# Mutations in an antibody Fv directed at a leucine-rich repeat variant

The target is a leucine-rich repeat variant from Enterobacterales.

Target sequence: MIHTIEEFVRLRNSNIPAEYMRAGVDEAPLLIWKELIEKKPDMRVWVARNKTIPKEIIVALSKDDNPIVRDAIAAKYPLDMDIYLSLSKDPDEGIRARLTYNKGLPISILKEMSESDPSDFVKSQAIDRYQQRIT

Starting Fv: VH: EVQLVQSGAEVKKPGESLKISCKGSGYTFSSYAIGWVRQMPGKGLEWMGYIKIKKGETRYSEKFKVQVTISADKSISTAYLQWSSLKASDTAMYYCARIGGFYGSPRLLIVWGQGTLVTVSS VL: DIVMTQTPLSLSVTPGQPASISCRSSQSVEDRYGYNLLHWYLQKPGQSPQLLIYEASDRYSGVPDRFSGSGSGTDFTLKISRVEAEDVGVYYCMQSIQSVGTFGQGTKVEIK

Predicted structure:
Amino acid sequence: MIHTIEEFVRLRNSNIPAEYMRAGVDEAPLLIWKELIEKKPDMRVWVARNKTIPKEIIVALSKDDNPIVRDAIAAKYPLDMDIYLSLSKDPDEGIRARLTYNKGLPISILKEMSESDPSDFVKSQAIDRYQQRIT
Amino acid sequence: EVQLVQSGAEVKKPGESLKISCKGSGYTFSSYAIGWVRQMPGKGLEWMGYIKIKKGETRYSEKFKVQVTISADKSISTAYLQWSSLKASDTAMYYCARIGGFYGSPRLLIVWGQGTLVTVSS
Amino acid sequence: DIVMTQTPLSLSVTPGQPASISCRSSQSVEDRYGYNLLHWYLQKPGQSPQLLIYEASDRYSGVPDRFSGSGSGTDFTLKISRVEAEDVGVYYCMQSIQSVGTFGQGTKVEIK
Repeated sequence: MIHTIEEFVRLRNSNIPAEYMRAGVDEAPLLIWKELIEKKPDMRVWVARNKTIPKEIIVALSKDDNPIVRDAIAAKYPLDMDIYLSLSKDPDEGIRARLTYNKGLPISILKEMSESDPSDFVKSQAIDRYQQRIT
Repeated sequence: EVQLVQSGAEVKKPGESLKISCKGSGYTFSSYAIGWVRQMPGKGLEWMGYIKIKKGETRYSEKFKVQVTISADKSISTAYLQWSSLKASDTAMYYCARIGGFYGSPRLLIVWGQGTLVTVSS
Repeated sequence: DIVMTQTPLSLSVTPGQPASISCRSSQSVEDRYGYNLLHWYLQKPGQSPQLLIYEASDRYSGVPDRFSGSGSGTDFTLKISRVEAEDVGVYYCMQSIQSVGTFGQGTKVEIK
């Protein structure tokens, strides 16, 4: 378990695989995640990639200004319906493309993307993924 | 449905030229890249290179850079792999694959053609 | 080029038993965003390859949960918790951190 924001930063920045892997899998108190997001913007992508972050943190990071942070959230599942809807309409086509591979994406949203996504690339990928899921 | 359909098996002699094809359907062909993968008899998979269809940009692994040419014709949704002079060592199964991509993410070979067997012998 | 080394090169497994395949890269396949660009493919006899696992641990759609991937950096593992007859074939790891990626040598999985 990670107990301080300084501990998280040290683990993430370590050159030792066992240590930087802990940054991705260790739990921390909610207050620590909140402090990291507020006080350490450079760490938001690594907070987003941590497999144990609570729903409140997922929601906050899904709205982050940095598309790399939002992409990390788009890779998580299951997500709440609101988050899936928001990410399916994300202005960054790369995030929408990742979302089509999300295992928890509701099939109705995937279908909508396959029919009407403004990017030909995302639409084509969504068509493929929709067909795969209905077989 | 998304498909890649490759041209039929070829039996050739050393020194002959050959151009095999990979036709995409069920999606916007120009939105993706097409890669080519070789599998020699009894051997593993080797990624040869790819073409980004929209702009025609090609990338090759160093091993294959001077041995083959990758091209495409957007008007008929078809990518090609070709040799100017075949060698017996070119005997292999050749797959095409559509390359997917995400923001900051991998080049994934997800949709594959059925393969084209090329046999080069005297 | 990044060399991908698989071990073992061949496995003979009793149905219902676990299997484990190791993949090691000559350089890290982790990108600057922390994604491990290491993927696993299965080629069943007489078929084209199919994607099983992407980014080290994410199962592709339709892949049974008995398949799992783990690892980071240079060391990766594919596990099959209970091997079934339909799992027979050759398993390949592949890195895509380079623009043209490289495959491992393959691991042949058979039922004994």

All structures and effects described here are computational predictions, and none has been confirmed by experiment.

## H:S31→R

In CDR-H1, H:S31→R is predicted to weaken binding relative to the starting Fv, which remains the reference. (H: and L: mark the sequentially numbered heavy and light chains; target residues have no prefix.) The serine rests against target F121. A long, charged arginine may fit poorly beside that ring, but the variant cannot be placed reliably enough to tell.

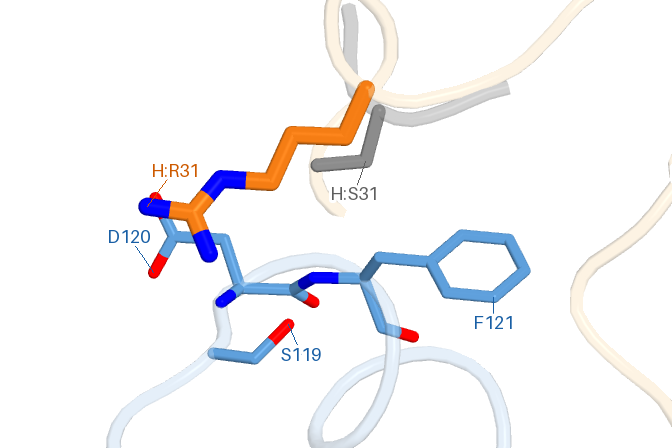
H:S31→R laid onto the reference pose near target S119, D120 and F121, with the old side chain gray, the new one orange and target residues blue. These views use one predicted model apiece and draw its polar contacts as dashes; the text follows the consensus of the predictions, so the two can differ.

## H:G100→D

The CDR-H3 mutation H:G100→D is predicted to strengthen binding, and this variant becomes the reference. Glycine only grazes target Q125, whereas aspartate lies against it and hydrogen-bonds to Y101. Elsewhere, H:T28 meets D120 and L:Y60 bonds to R129. These gains apparently outweigh the like charge of nearby D128, the loss of the H:R98 salt bridge to that residue, and the parting of H:I110 from Y101.

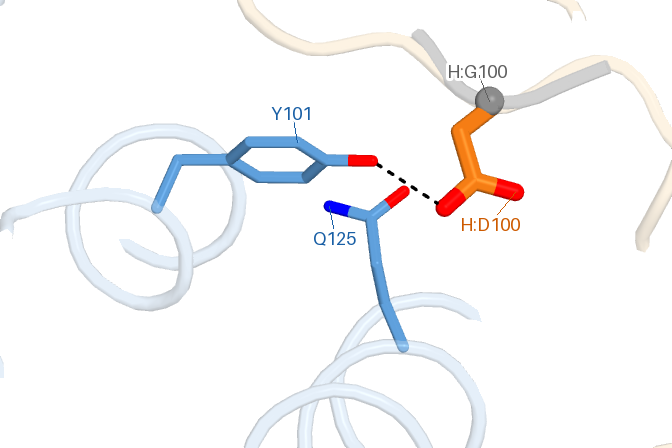
H:G100→D with target Y101 and Q125.

## H:F102→L

Predicted binding weakens sharply with H:F102→L, also in CDR-H3. The phenylalanine ring sits against target A97, R98 and Y101, while the leucine variant yields no dependable pose. Since leucine is also hydrophobic, the site probably needs the size and flat shape of the ring.

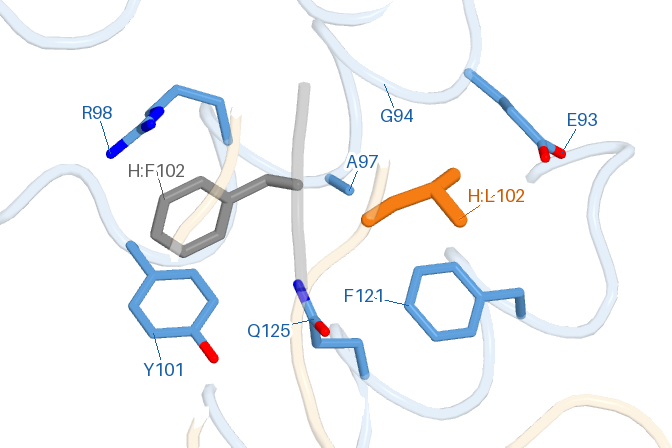
H:F102→L among target residues including A97, R98, Y101 and F121.

## H:T28→P

H:T28→P, in CDR-H1, is predicted to weaken binding and is set aside. Threonine touches target D120 and hydrogen-bonds through its backbone to S124. Proline touches both but loses the bond, and the return of the H:R98 salt bridge to D128 does not compensate. Proline's lack of an amide hydrogen and its constraint on the loop are plausible causes.

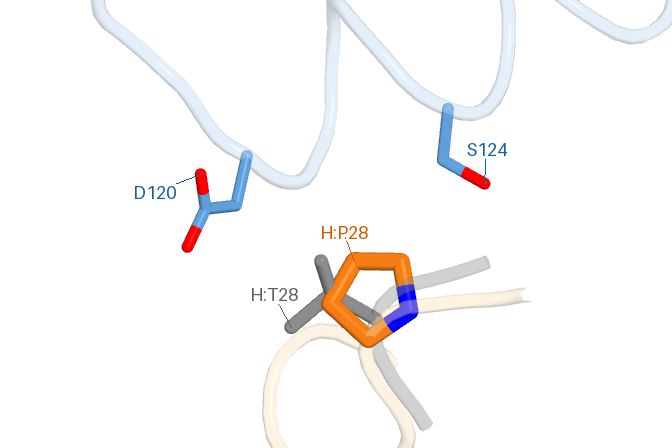
H:T28→P beside target D120 and S124.

## L:S57→D

In CDR-L2, L:S57→D is predicted to strengthen binding and joins the reference. Serine has no consistent partner, but aspartate forms a salt bridge with K51 in a target loop. L:D58 also gains a hydrogen bond to Y77, and H:I110 returns to Y101. The likely benefit is that an idle position now supplies a complementary charge.

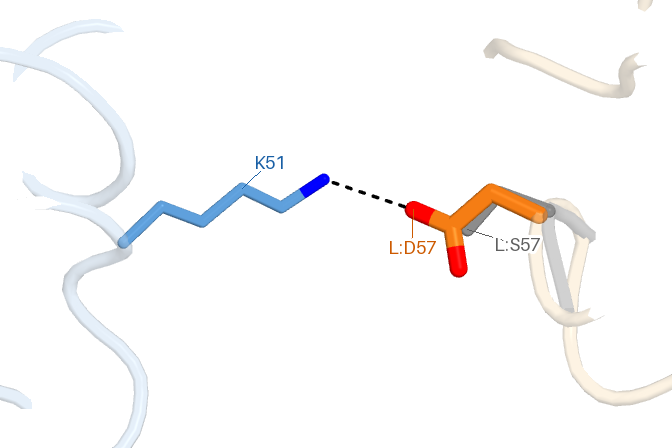
L:S57→D with target K51.

## H:T28→N

H:T28→N leaves predicted binding essentially unchanged, so threonine stays. Asparagine preserves the contact with target D120 and the backbone bond to S124, and adds a hydrogen bond to D120. The addition brings no evident benefit, perhaps because both groups could bond equally well to water.

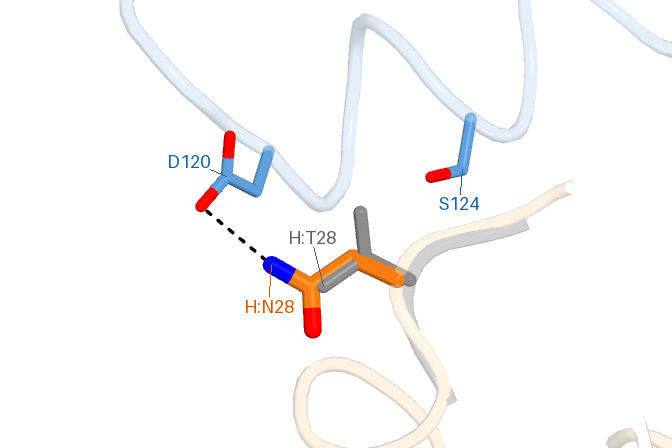
H:T28→N beside target D120 and S124.

## H:Y27→I

The CDR-H1 mutation H:Y27→I has little predicted effect on binding and is not retained. Tyrosine only brushes target S124, and isoleucine makes no lasting contact. H:T28 trades its backbone bond to S124 for simple packing, H:Y32 loses a bond to the F121 backbone, and H:R98 pairs with D128. These shifts may cancel, which suggests that the missing S124 bond is not the whole explanation for the proline result.

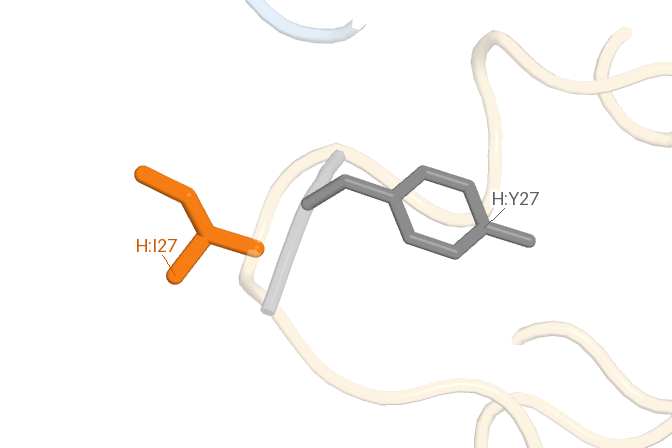
H:Y27→I, with the reference laid onto the variant's pose and no target residue near enough to draw.

## H:Y32→F

H:Y32→F, which removes a hydroxyl from CDR-H1, is predicted to strengthen binding and is carried forward. Tyrosine lies against target F121 and S124 and hydrogen-bonds to the backbone of F121 and Q125. Phenylalanine gives up those bonds and extends the packing to Q125. Meanwhile, H:S31 meets D120 and L:D58 forms a salt bridge with K103. A plain ring may suit this helical surface because its backbone already has hydrogen-bond partners within the helix.

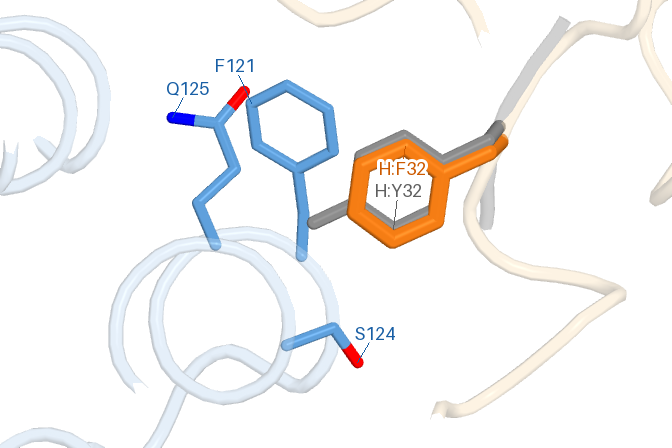
H:Y32→F against target F121, S124 and Q125.

## L:Y35→F

With L:Y35→F in CDR-L1, predicted binding stays about level, and the reference keeps tyrosine. The ring still contacts target R49 and R98, exchanging a hydrogen bond to D71 for contact with A75. L:Y54 gains a bond to the Y101 backbone, while L:D58 and L:R59 let go of K103 and H:S31 leaves D120. Gains and losses appear to balance.

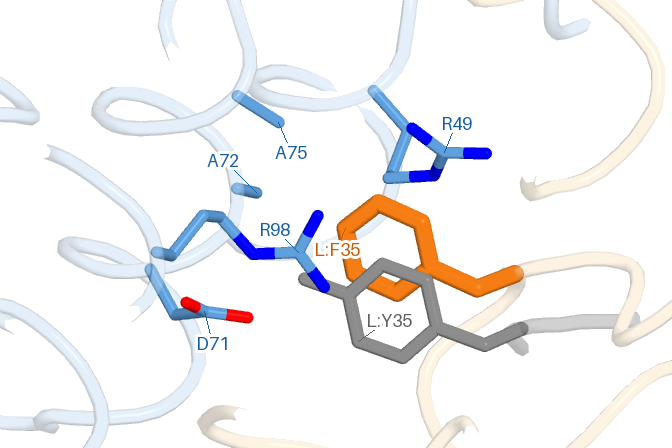
L:Y35→F with target R49, D71, A72, A75 and R98.

## H:F102→Q

H:F102→Q is predicted to weaken binding greatly. Glutamine keeps none of the ring's contacts with target A97, R98 and Y101, and neighboring H:Y103 loses its backbone hydrogen bonds to G94 and R98. Taken with the leucine variant, this suggests that the ring both fills its site and holds the adjoining loop in place.

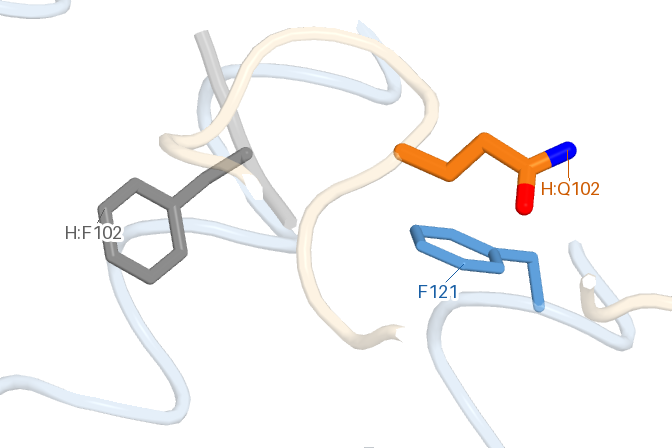
H:F102→Q near target F121, with the reference laid onto the variant's pose.

## H:T28→A

H:T28→A makes no appreciable difference to predicted binding, and the reference stands. Alanine retains the contact with target D120 and the backbone bond to S124, although H:S31 leaves D120 and H:R98 approaches the like-charged R129. Threonine, asparagine and alanine all serve where proline does not, so the backbone seems to matter more here than the side chain.

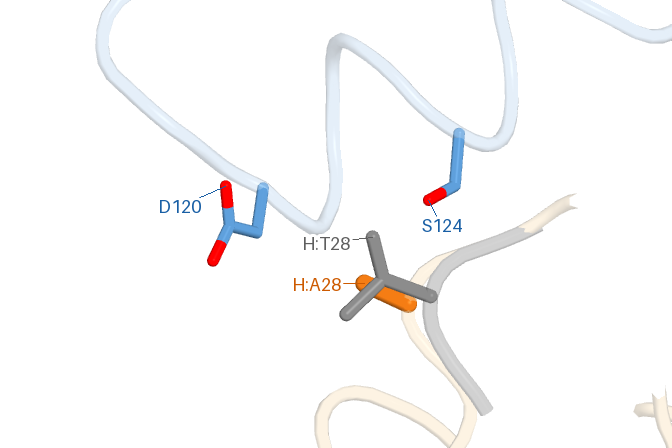
H:T28→A beside target D120 and S124.

## H:D100→L

Much weaker binding is predicted for H:D100→L. Leucine still lies against target Y101 and Q125 and removes the like charge near D128, but it cannot hydrogen-bond to Y101. Further along the loop, H:G101 loses its backbone bond to Q125, and H:Y103 loses both its bond to G94 and its contact with I68. Aspartate's advantage over glycine and leucine probably comes from a polar anchor that helps seat CDR-H3.

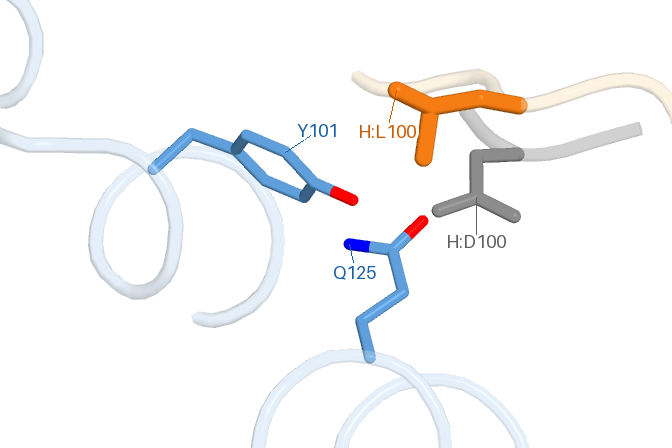
H:D100→L with target Y101 and Q125.

## L:Y60→Q

In CDR-L2, L:Y60→Q is predicted to be roughly neutral and is not adopted. Glutamine gives up the ring's packing against target Y101, R129 and Q132 but keeps a hydrogen bond to R129. H:V2 gains contact with I127 and L:Y54 bonds to the Y101 backbone, while H:S31 leaves D120. The retained bond and new contacts may make up for the ring.

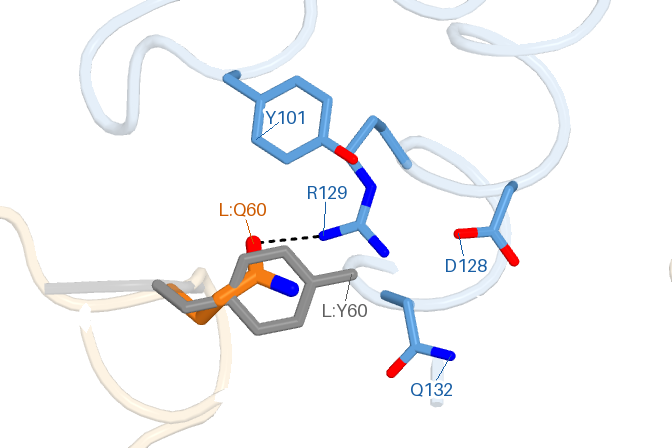
L:Y60→Q among target Y101, D128, R129 and Q132.

## H:V111→E

At the base of CDR-H3, H:V111→E is predicted to weaken binding severely. Valine makes only glancing contact with target D128, and glutamate puts a negative charge beside it. H:V2 loses contact with D128, H:T28 separates from D120 and S124, and H:R98 nears R129, although H:D100 gains a bond to Q125. Repulsion plausibly unsettles the heavy chain along this helix.

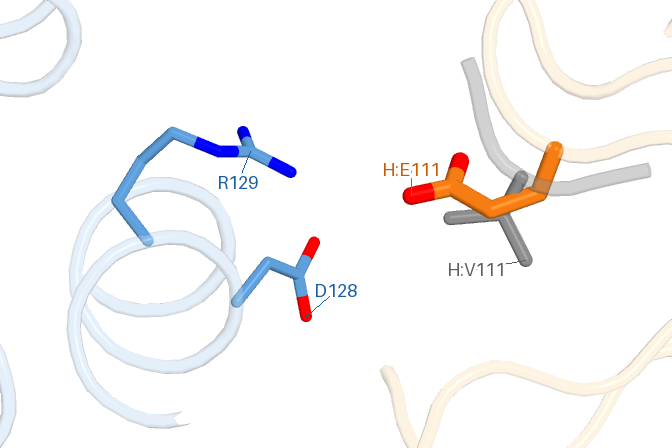
H:V111→E near target D128 and R129.

## L:R59→Q

Predicted binding strengthens with the CDR-L2 mutation L:R59→Q, which enters the reference. Arginine bonds to target K103 through its backbone, whereas glutamine uses its side chain. The salt bridge to K103 passes from L:D58 to framework L:D65, L:Y54 bonds to the Y101 backbone, and H:S31 leaves D120. Replacing a positive charge with a neutral acceptor probably makes the region more hospitable to the lysine.

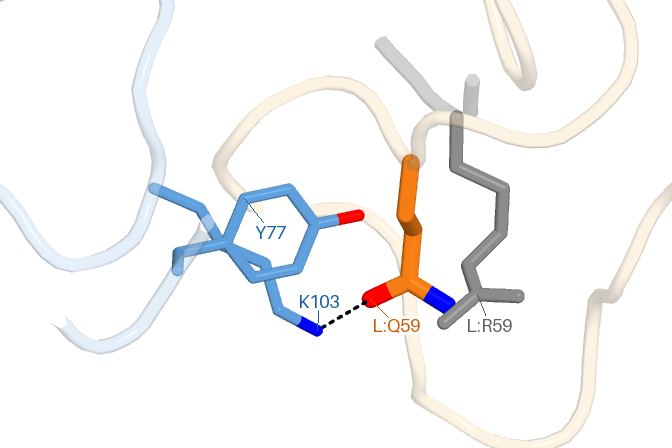
L:R59→Q with target Y77 and K103.

## H:Y32→F/H:G100→D/L:S57→D/L:R59→Q

The best design of the series carries these four mutations. It is predicted to bind far more strongly than the starting Fv, and its interface is modelled with confidence.

Final Fv: VH: EVQLVQSGAEVKKPGESLKISCKGSGYTFSSFAIGWVRQMPGKGLEWMGYIKIKKGETRYSEKFKVQVTISADKSISTAYLQWSSLKASDTAMYYCARIDGFYGSPRLLIVWGQGTLVTVSS VL: DIVMTQTPLSLSVTPGQPASISCRSSQSVEDRYGYNLLHWYLQKPGQSPQLLIYEADDQYSGVPDRFSGSGSGTDFTLKISRVEAEDVGVYYCMQSIQSVGTFGQGTKVEIK

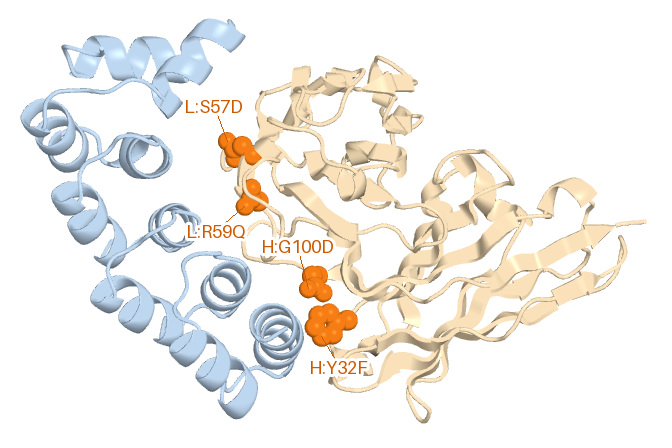
The final complex, with the target pale blue, the binder pale orange and the side chains changed from the start as orange spheres.

## What the target favors

The predictions favor a CDR-H3 seated against target R98, Y101 and Q125, with an aromatic ring at H:102 and a hydrogen-bonding aspartate at H:100. Beside it, the helix bearing F121 prefers phenylalanine to tyrosine at H:32, and serine to arginine at H:31. The light chain does best when it complements the target's loop lysines, with an acid at L:57 for K51 and a neutral amide at L:59 for K103. H:Y103 and the L:E55 salt bridge to R98 also belong to the modelled interface, though neither is varied here.

There is latitude at H:27, H:28, L:35 and L:60. The predictions argue against proline at H:28, leucine at H:100, loss of the ring at H:102, and an acid at H:111 beside target D128.